Mutating an antibody Fv against a bacterial protein annotated as signal recognition particle 4.5S RNA

Target sequence: MAYVDGFLLPVPTKNLAAYRKVSRQAGKIWMEYGALAYTECVADDLDDERRAMFARSVKLKPDETLVFSWILYKSRAERNRINKKVTADPRLKAPEAMPFDMKRMVWGGFKTLVQL

Starting Fv: VH: QITLKESGPTLVKPTQTLTLTCTFSGFSDNLINLLISWIRQPPGKALEWLALIHILYGGINNPSLKSRLTVTKDTSKNQVVLTMTNMDPVDTATYYCARFVYERSNIYWGQGTLVTVSS VL: DIQMTQSPSSLSTSVGDRVTITCRASQGISDSLAWYQQKPGKAPKLLIYEASNLQSGVASRFSGSGSGTDFTFTISSLQPEDVATYFCQQDYGKDITFGQGTKLEIK

Predicted structure:
């Protein structure tokens, strides 16, 4: 069964270009090791109530926007194998400045219940 | 439950490079949730944050020390490594490896290791 | 970065007394504050998280309150085993900063 790592994180709006660059490099590495998809989306069409629910989960600041992301894998076993290889890849180095506050990222693994 | 243990030298001479290792255990195969910090405390003084590293995405260093600090990871050994160059007697401190827990805005601490910098 | 100003720097009082320690942040940090107890030679122990929540296994005589910039830590009735240094910690910013600590002693 396909498996998903899902992410919700706050990114300062002024840092979206820097975030995109870091994310694109990381995403290529995940795909190289065998992820089926790597997708990052910025919040767009959210009403005030729904935005407030998401914002609370990451303690969103006024100058930040929400990013919703996921990585698709063939199985949980493949996700575990790929993540071990990705974390060992020397191309994933600590940058001198992260474009967002890593402490406020929320994430988790999900089994596919339905896929059409 | 994740556990953390610091290891490395307890005595370093001025100008030498300090290398400390944080070994973590008791986690599932999901390394995405692991956020590690290095923190130090000089004897009788306040705690000072040194670095924060996400095991997958890298990290950030305290800007007051950034030219002296390198934090790397070795996930095959379940380790995060602190390297600090040009040690000076003012760097004498207990060095902690700690796990940051976002959900509670707090830190779970390792045991700490005292590093003394003297000739 | 966000400065944490803690007071008092030391406190000497009697068993059974109420103890109050304060932290002030240099800017609003919502409730992103924790309180720790540290005994000599030991790692800090978490007591209060998110300003007011008691950590599991911590005695109910410990409490915290506040939000924004002003935070208070209270021991309702001091016990002999509470002799320690207490400090606050914020994580609202990208960095983490700590109060200077309050050394608590018994007369």
């Amino acid at each position: 069964m396909a498996y998903v790592d899902g992410f919700l994180l706050p990114v300062p709006t002024k840092n979206l270009a820097a975030y995109r660059k870091v994310s694109r490099q990381a995403g290529k590495i995940w795909m190289e090791y065998g992820a089926l998809a790597y997708t990052e989306c910025v919040a767009d069409d959210l009403d005030d109530e729904r935005r407030a629910m998401f914002a609370r989960s990451v303690k969103l600041k006024p100058d930040e926007t929400l990013v919703f992301s996921w990585i698709l894998y063939k199985s949980r076993a493949e996700r575990n194998r790929i993540n071990k290889k990705v974390t060992a890849d020397p191309r994933l180095k600590a940058p001198e400045a992260m474009p967002f506050d890593m402490k406020r990222m929320v994430w988790g693994g999900f089994k596919t219940l339905v896929q059409l | 439950q994740i556990t953390l243990k610091e290891s490395g030298p307890t005595l370093v001479k001025p100008t030498q490079t300090l290398t400390l290792t944080c070994t973590f255990s008791g986690f599932s195969d999901n390394l995405i949730n692991l956020l590690i910090s290095w923190i130090r405390q000089p004897p009788g003084k306040a705690l000072e944050w040194l670095a924060l590293i996400h095991i997958l995405y890298g990290g950030i260093n305290n800007p007051s020390l950034k030219s002296r600090l390198t934090v790397t990871k070795d996930t095959s050994k379940n380790q995060v490594v602190l390297t600090m160059t040009n040690m000076d007697p003012v760097d004498t401190a207990t060095y902690y490896c700690a796990r940051f827990v976002y959900e509670r805005s707090n830190i779970y601490w390792g045991q700490g290791t005292l590093v003394t910098v003297s000739s | 970065d966000i400065q944490m100003t803690q007071s008092p720097s030391s406190l000497s009082t009697s068993v059974g007394d109420r103890v109050t320690i304060t932290c002030r942040a240099s800017q609003g940090i919502s409730d992103s504050l924790a309180w720790y107890q540290q005994k000599p030679g030991k790692a800090p122990k978490l007591l209060i998280y998110e300003a007011s929540n008691l950590q599991s296994g911590v005695a109910s005589r410990f409490s915290g309150s506040g939000s924004g910039t002003d935070f208070t830590f209270t021991i309702s009735s001091l016990q002999p085993e509470d002799v320690a240094t207490y400090f606050c910690q914020q994580d609202y910013g990208k960095d983490i900063t700590f109060g200077q600590g309050t050394k608590l002693e018994i007369k």

Numbering runs sequentially along each chain, not by an antibody scheme. H: and L: mark the heavy and light chains, and unprefixed residues are the target's. All structures and effects here are model predictions, untested by experiment.

The site has a hydrophobic side, where the heavy chain covers Phe7, Trp30, Met98, Met102, Met105 and Trp107, and a basic side, where the light chain meets Lys59 and Lys61. Both chains converge on Lys103.

The first step changes H:phenylalanine 100 to tryptophan and H:tyrosine 102 to histidine. The phenylalanine rests on Lys103, while the tyrosine touches Val106 and hydrogen-bonds to the Ser57 backbone. Computed binding goes up, and this design becomes the incumbent, the basis for further mutations. Both new residues hydrogen-bond to the Lys103 backbone, plausibly through their ring NH groups, though neither can be credited alone.

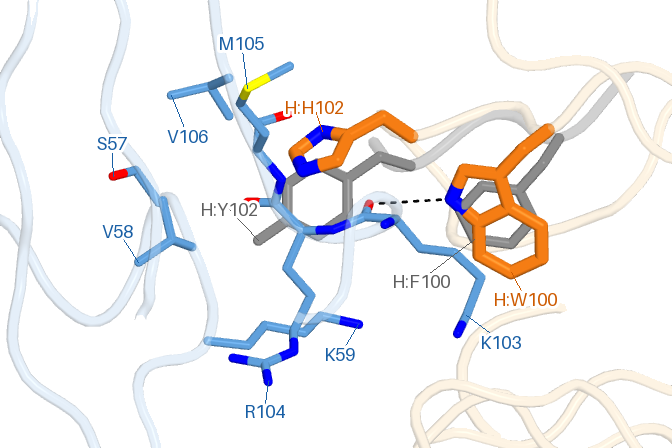
H:Phe100 to Trp and H:Tyr102 to His near Ser57, Lys103 and Val106, with old side chains gray, new ones orange and target residues blue. These views use one predicted model apiece and draw its polar contacts as dashes; only those that persist from model to model count as bonds in the text.

Next come H:isoleucine 32 to phenylalanine, H:serine 105 to glycine, L:aspartate 91 to leucine and L:glycine 93 to histidine. The isoleucine lies against Asp5, Phe7 and Trp107, the serine hydrogen-bonds to Lys59, the aspartate grazes Asp101 and Lys103, and the glycine backbone bonds to Lys103. The set is computed to be strongly unfavorable. No reliable pose emerges, so crowding by the larger side chains is only a guess.

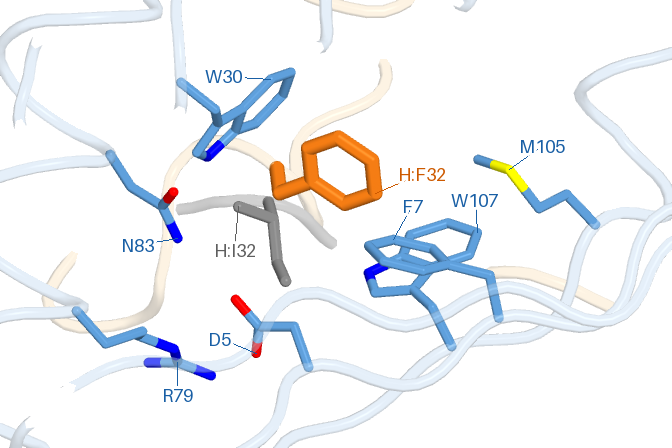
H:Ile32 to Phe beside Asp5, Phe7 and Trp107.

Step three changes H:asparagine 33, hydrogen-bonded to Trp107, to aspartate, and H:glycine 59, which skims the loop around Pro95, to methionine. Computed binding holds level, and the incumbent stays. H:Met59 makes backbone hydrogen bonds with Glu96 and Met98, but H:Asp33 loses the Trp107 bond, so the effects may cancel.

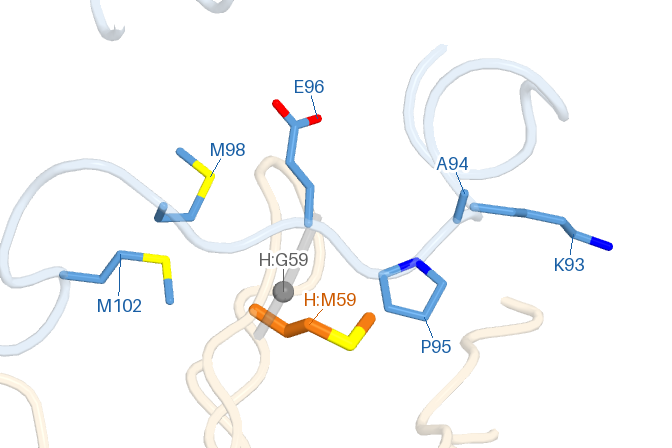
H:Gly59 to Met near Pro95, Glu96 and Met98.

Step four takes H:glycine 58 to alanine and L:lysine 94 to proline. The glycine brushes Leu92 and Met102, and the lysine backbone bonds to Lys103. The predicted effect is neutral, and neither is kept. Proline preserves that bond, suggesting the lysine side chain is dispensable. H:Ala58 reaches Ala94, while some heavy-chain packing elsewhere is lost.

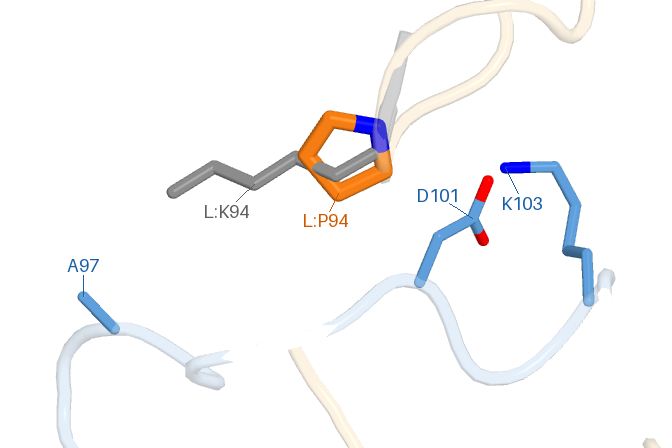
L:Lys94 to Pro beside Asp101 and Lys103.

Step five combines H:asparagine 30 to serine, H:histidine 54 to asparagine, H:isoleucine 60 to valine and H:serine 105 to glycine. The originals contact, respectively, Arg79, the Met102 and Met105 pair, Met98 and Lys59. By the score it roughly ties the incumbent, which remains. The smaller residues give up bonds to Arg79 and Lys59, perhaps offset by new packing on Trp107, Trp30 and Leu92.

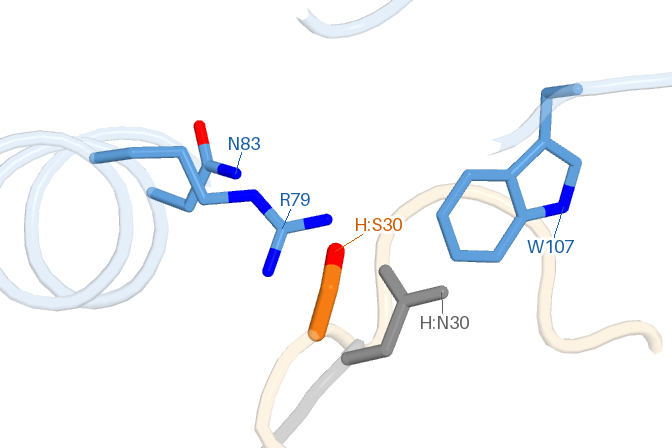
H:Asn30 to Ser near Arg79, Asn83 and Trp107.

In step six, H:tryptophan 100 goes to tyrosine and L:lysine 94 to aspartate, both at positions hydrogen-bonded to Lys103. Computed binding goes down. Both bonds disappear, and L:Asp94 sits near Asp101, where like charges probably repel.

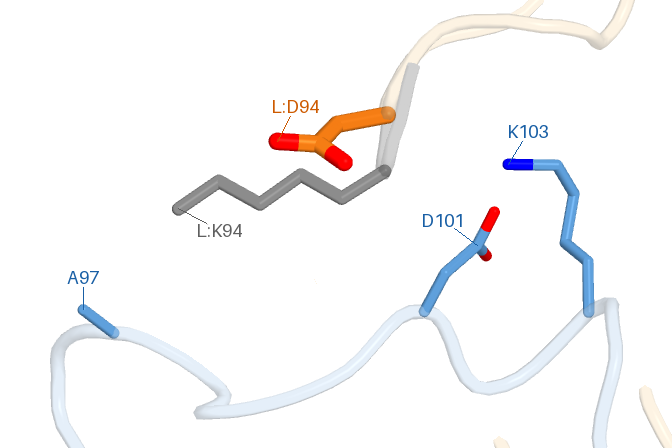
L:Lys94 to Asp beside Asp101 and Lys103.

Step seven changes H:leucine 35, which touches Met102 and Lys103, to tyrosine, and H:leucine 56, which touches Trp30, to phenylalanine. The pair is predicted to destabilize the complex greatly. H:Tyr35 bonds to the Met102 backbone but leaves Lys103, H:Phe56 stays on Trp30, and L:Tyr92 loses its bond to Lys61. The rings may be too bulky, although the contacts hardly explain so large a drop.

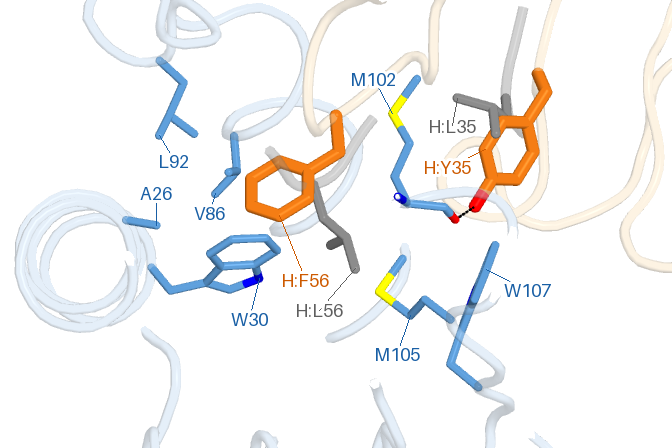
H:Leu35 to Tyr and H:Leu56 to Phe among Trp30, Leu92 and Met102.

Step eight brings H:aspartate 29 to proline, H:tryptophan 100 to phenylalanine, H:serine 105 to glycine and L:aspartate 95 to proline. H:Asp29 forms a salt bridge with Arg76 and bonds to Asn80, the tryptophan and serine hold Lys103 and Lys59, and L:Asp95 grazes Lys103. The result is far inferior by the score and cannot be placed confidently on the target. Lost polar contacts or loops distorted by proline could be responsible.

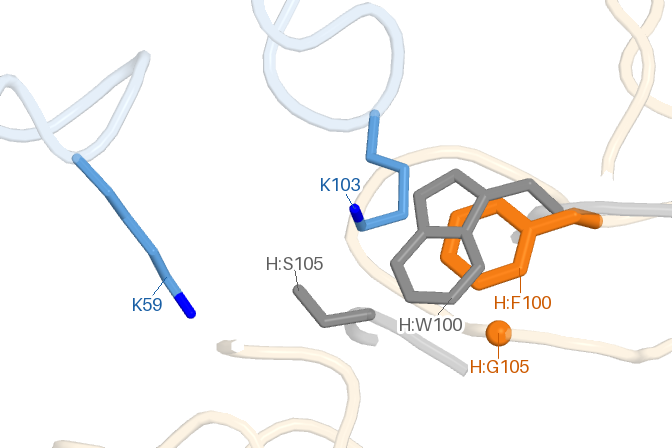
H:Trp100 to Phe and H:Ser105 to Gly with Lys59 and Lys103.

Step nine changes H:asparagine 33 to isoleucine, H:histidine 54 to leucine, H:glycine 59 to tyrosine and L:tyrosine 92 to alanine. These meet, in order, Trp107, the Met102 and Met105 pair, the edge of the Pro95 loop and Lys61. Computed binding is essentially unchanged, so the incumbent stands. H:Ile33 spreads onto Phe7 and Met105, possibly balancing packing lost elsewhere, and L:Ala92 keeps the backbone bond to Lys61 without a ring.

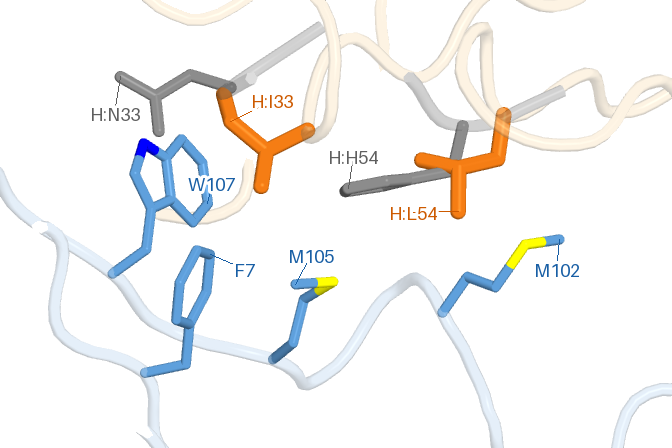
H:Asn33 to Ile and H:His54 to Leu near Phe7, Met102, Met105 and Trp107.

Step ten takes H:tryptophan 100, bonded to the Lys103 backbone, to arginine, and L:aspartate 95, at that lysine's fringe, to threonine. The predicted effect is negative. Arginine still lies against Lys103, but neither it nor L:Lys94 hydrogen-bonds there. A more positive surface probably suits this lysine poorly.

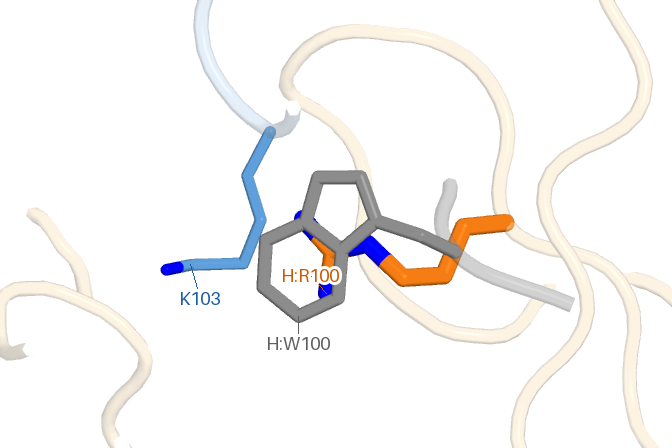
H:Trp100 to Arg beside Lys103.

Step eleven changes H:isoleucine 60, resting on Met98, to threonine, and H:tryptophan 100, on Lys103, to phenylalanine. This is computed to be unfavorable. Threonine lets go of Met98, and phenylalanine keeps the packing but lacks a hydrogen-bond donor in its ring. Either loss could matter.

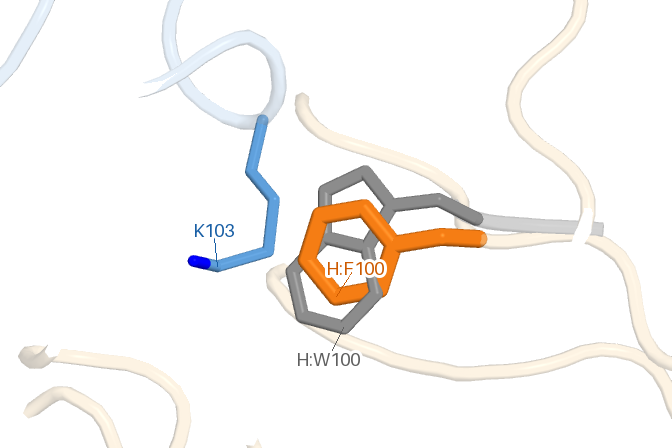
H:Trp100 to Phe beside Lys103.

Step twelve changes L:serine 30 to arginine and L:serine 32 to aspartate. Neither serine has a lasting target contact. The pair is predicted to stabilize the complex and joins the incumbent. L:Asp32 forms a salt bridge with Lys59, while L:Arg30 lies along that lysine and bonds to its backbone. Engaging Lys59 so fully seems to outweigh placing the arginine near Arg104.

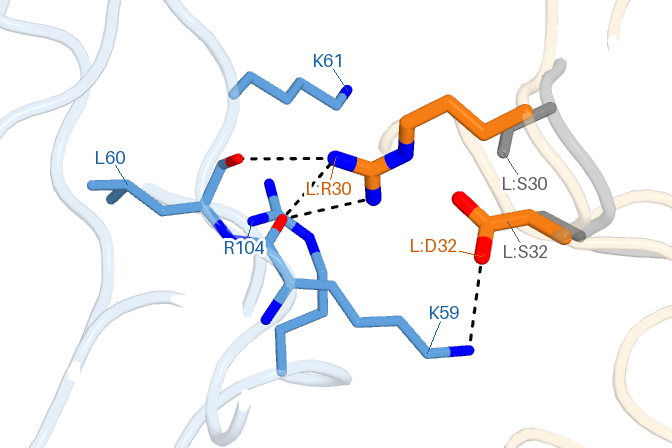
L:Ser30 to Arg and L:Ser32 to Asp near Lys59, Lys61 and Arg104.

Step thirteen combines H:leucine 56 to valine, H:glycine 58 to methionine, L:arginine 30 to leucine and L:tyrosine 92 to tryptophan. The leucine touches Trp30, the glycine skims Ala94 and Met102, and the arginine and tyrosine hold Lys59 and Lys61. Computed binding goes down sharply. Without a trustworthy pose the cause is unclear, though both sides of the site may be disturbed.

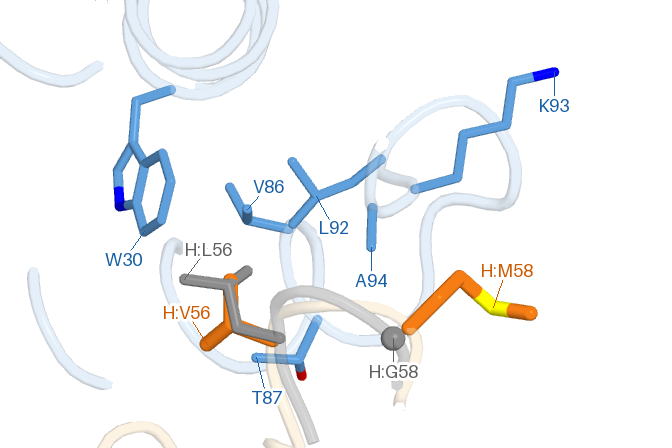
H:Leu56 to Val and H:Gly58 to Met near Trp30, Leu92 and Ala94.

Step fourteen changes H:asparagine 30 to serine, H:leucine 31 to asparagine, H:tryptophan 100 to phenylalanine and H:glutamate 103 to lysine. H:Asn30 now only brushes Arg79 and Trp107, the tryptophan bonds to Lys103, and the other two make no stable contact. The predicted effect is positive, and all four are kept. H:Ser30 hydrogen-bonds to Arg79 and Asn80, H:Asn31 meets Trp107, and H:Lys103 bonds to the Arg56 backbone. Together these apparently outweigh the bonds lost at H:Phe100, H:His102 and H:Ser105.

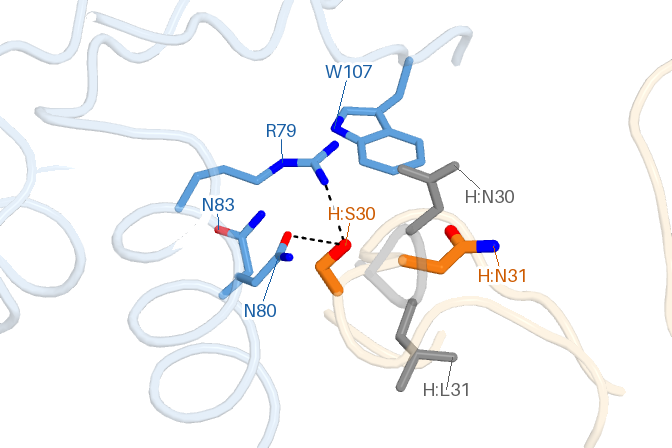
H:Asn30 to Ser and H:Leu31 to Asn near Arg79, Asn80 and Trp107, with the old binder overlaid on the new pose.

This design is the best overall, far superior to the start by the score, with a confidently predicted interface. It carries H:Ser30, H:Asn31, H:His102, H:Lys103, L:Arg30 and L:Asp32, with H:Phe100 restored.

Final Fv: VH: QITLKESGPTLVKPTQTLTLTCTFSGFSDSNINLLISWIRQPPGKALEWLALIHILYGGINNPSLKSRLTVTKDTSKNQVVLTMTNMDPVDTATYYCARFVHKRSNIYWGQGTLVTVSS VL: DIQMTQSPSSLSTSVGDRVTITCRASQGIRDDLAWYQQKPGKAPKLLIYEASNLQSGVASRFSGSGSGTDFTFTISSLQPEDVATYFCQQDYGKDITFGQGTKLEIK

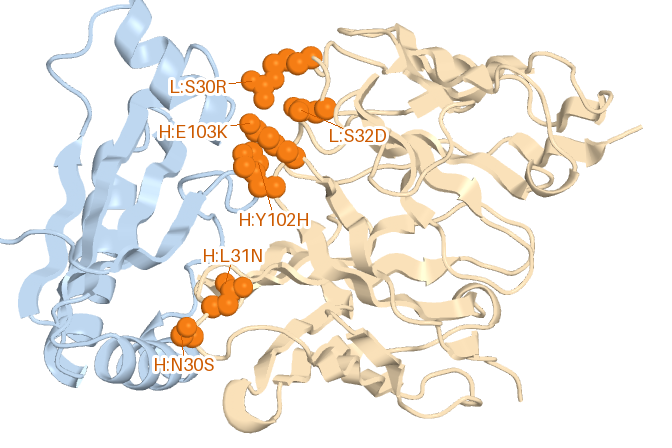
The final complex, with the target pale blue, the binder pale orange and side chains that differ from the start as orange spheres.

The predictions favor covering the hydrophobic side with aliphatic residues at H:Ile32, H:Leu35, H:Leu56 and H:Ile60, alongside the ring of H:Tyr57, and edging it with small polar residues such as H:Ser30 and H:Asn31. Around Lys59 they favor the carboxylates of L:Asp31, L:Asp32 and L:Glu50, with L:Arg30, H:His102 and H:Lys103 bonding to nearby target backbone. The target's Lys103 is held by the L:Gly93 backbone and an aromatic ring at H:100, where tryptophan or phenylalanine can serve, depending on context.

They disfavor designs that enlarge H:Ile32, or H:Leu35 and H:Leu56, into aromatics, put an acid at L:94 beside Asp101, or put arginine at H:100. Each of these comes with other mutations, so the warnings apply most firmly to the combinations tried.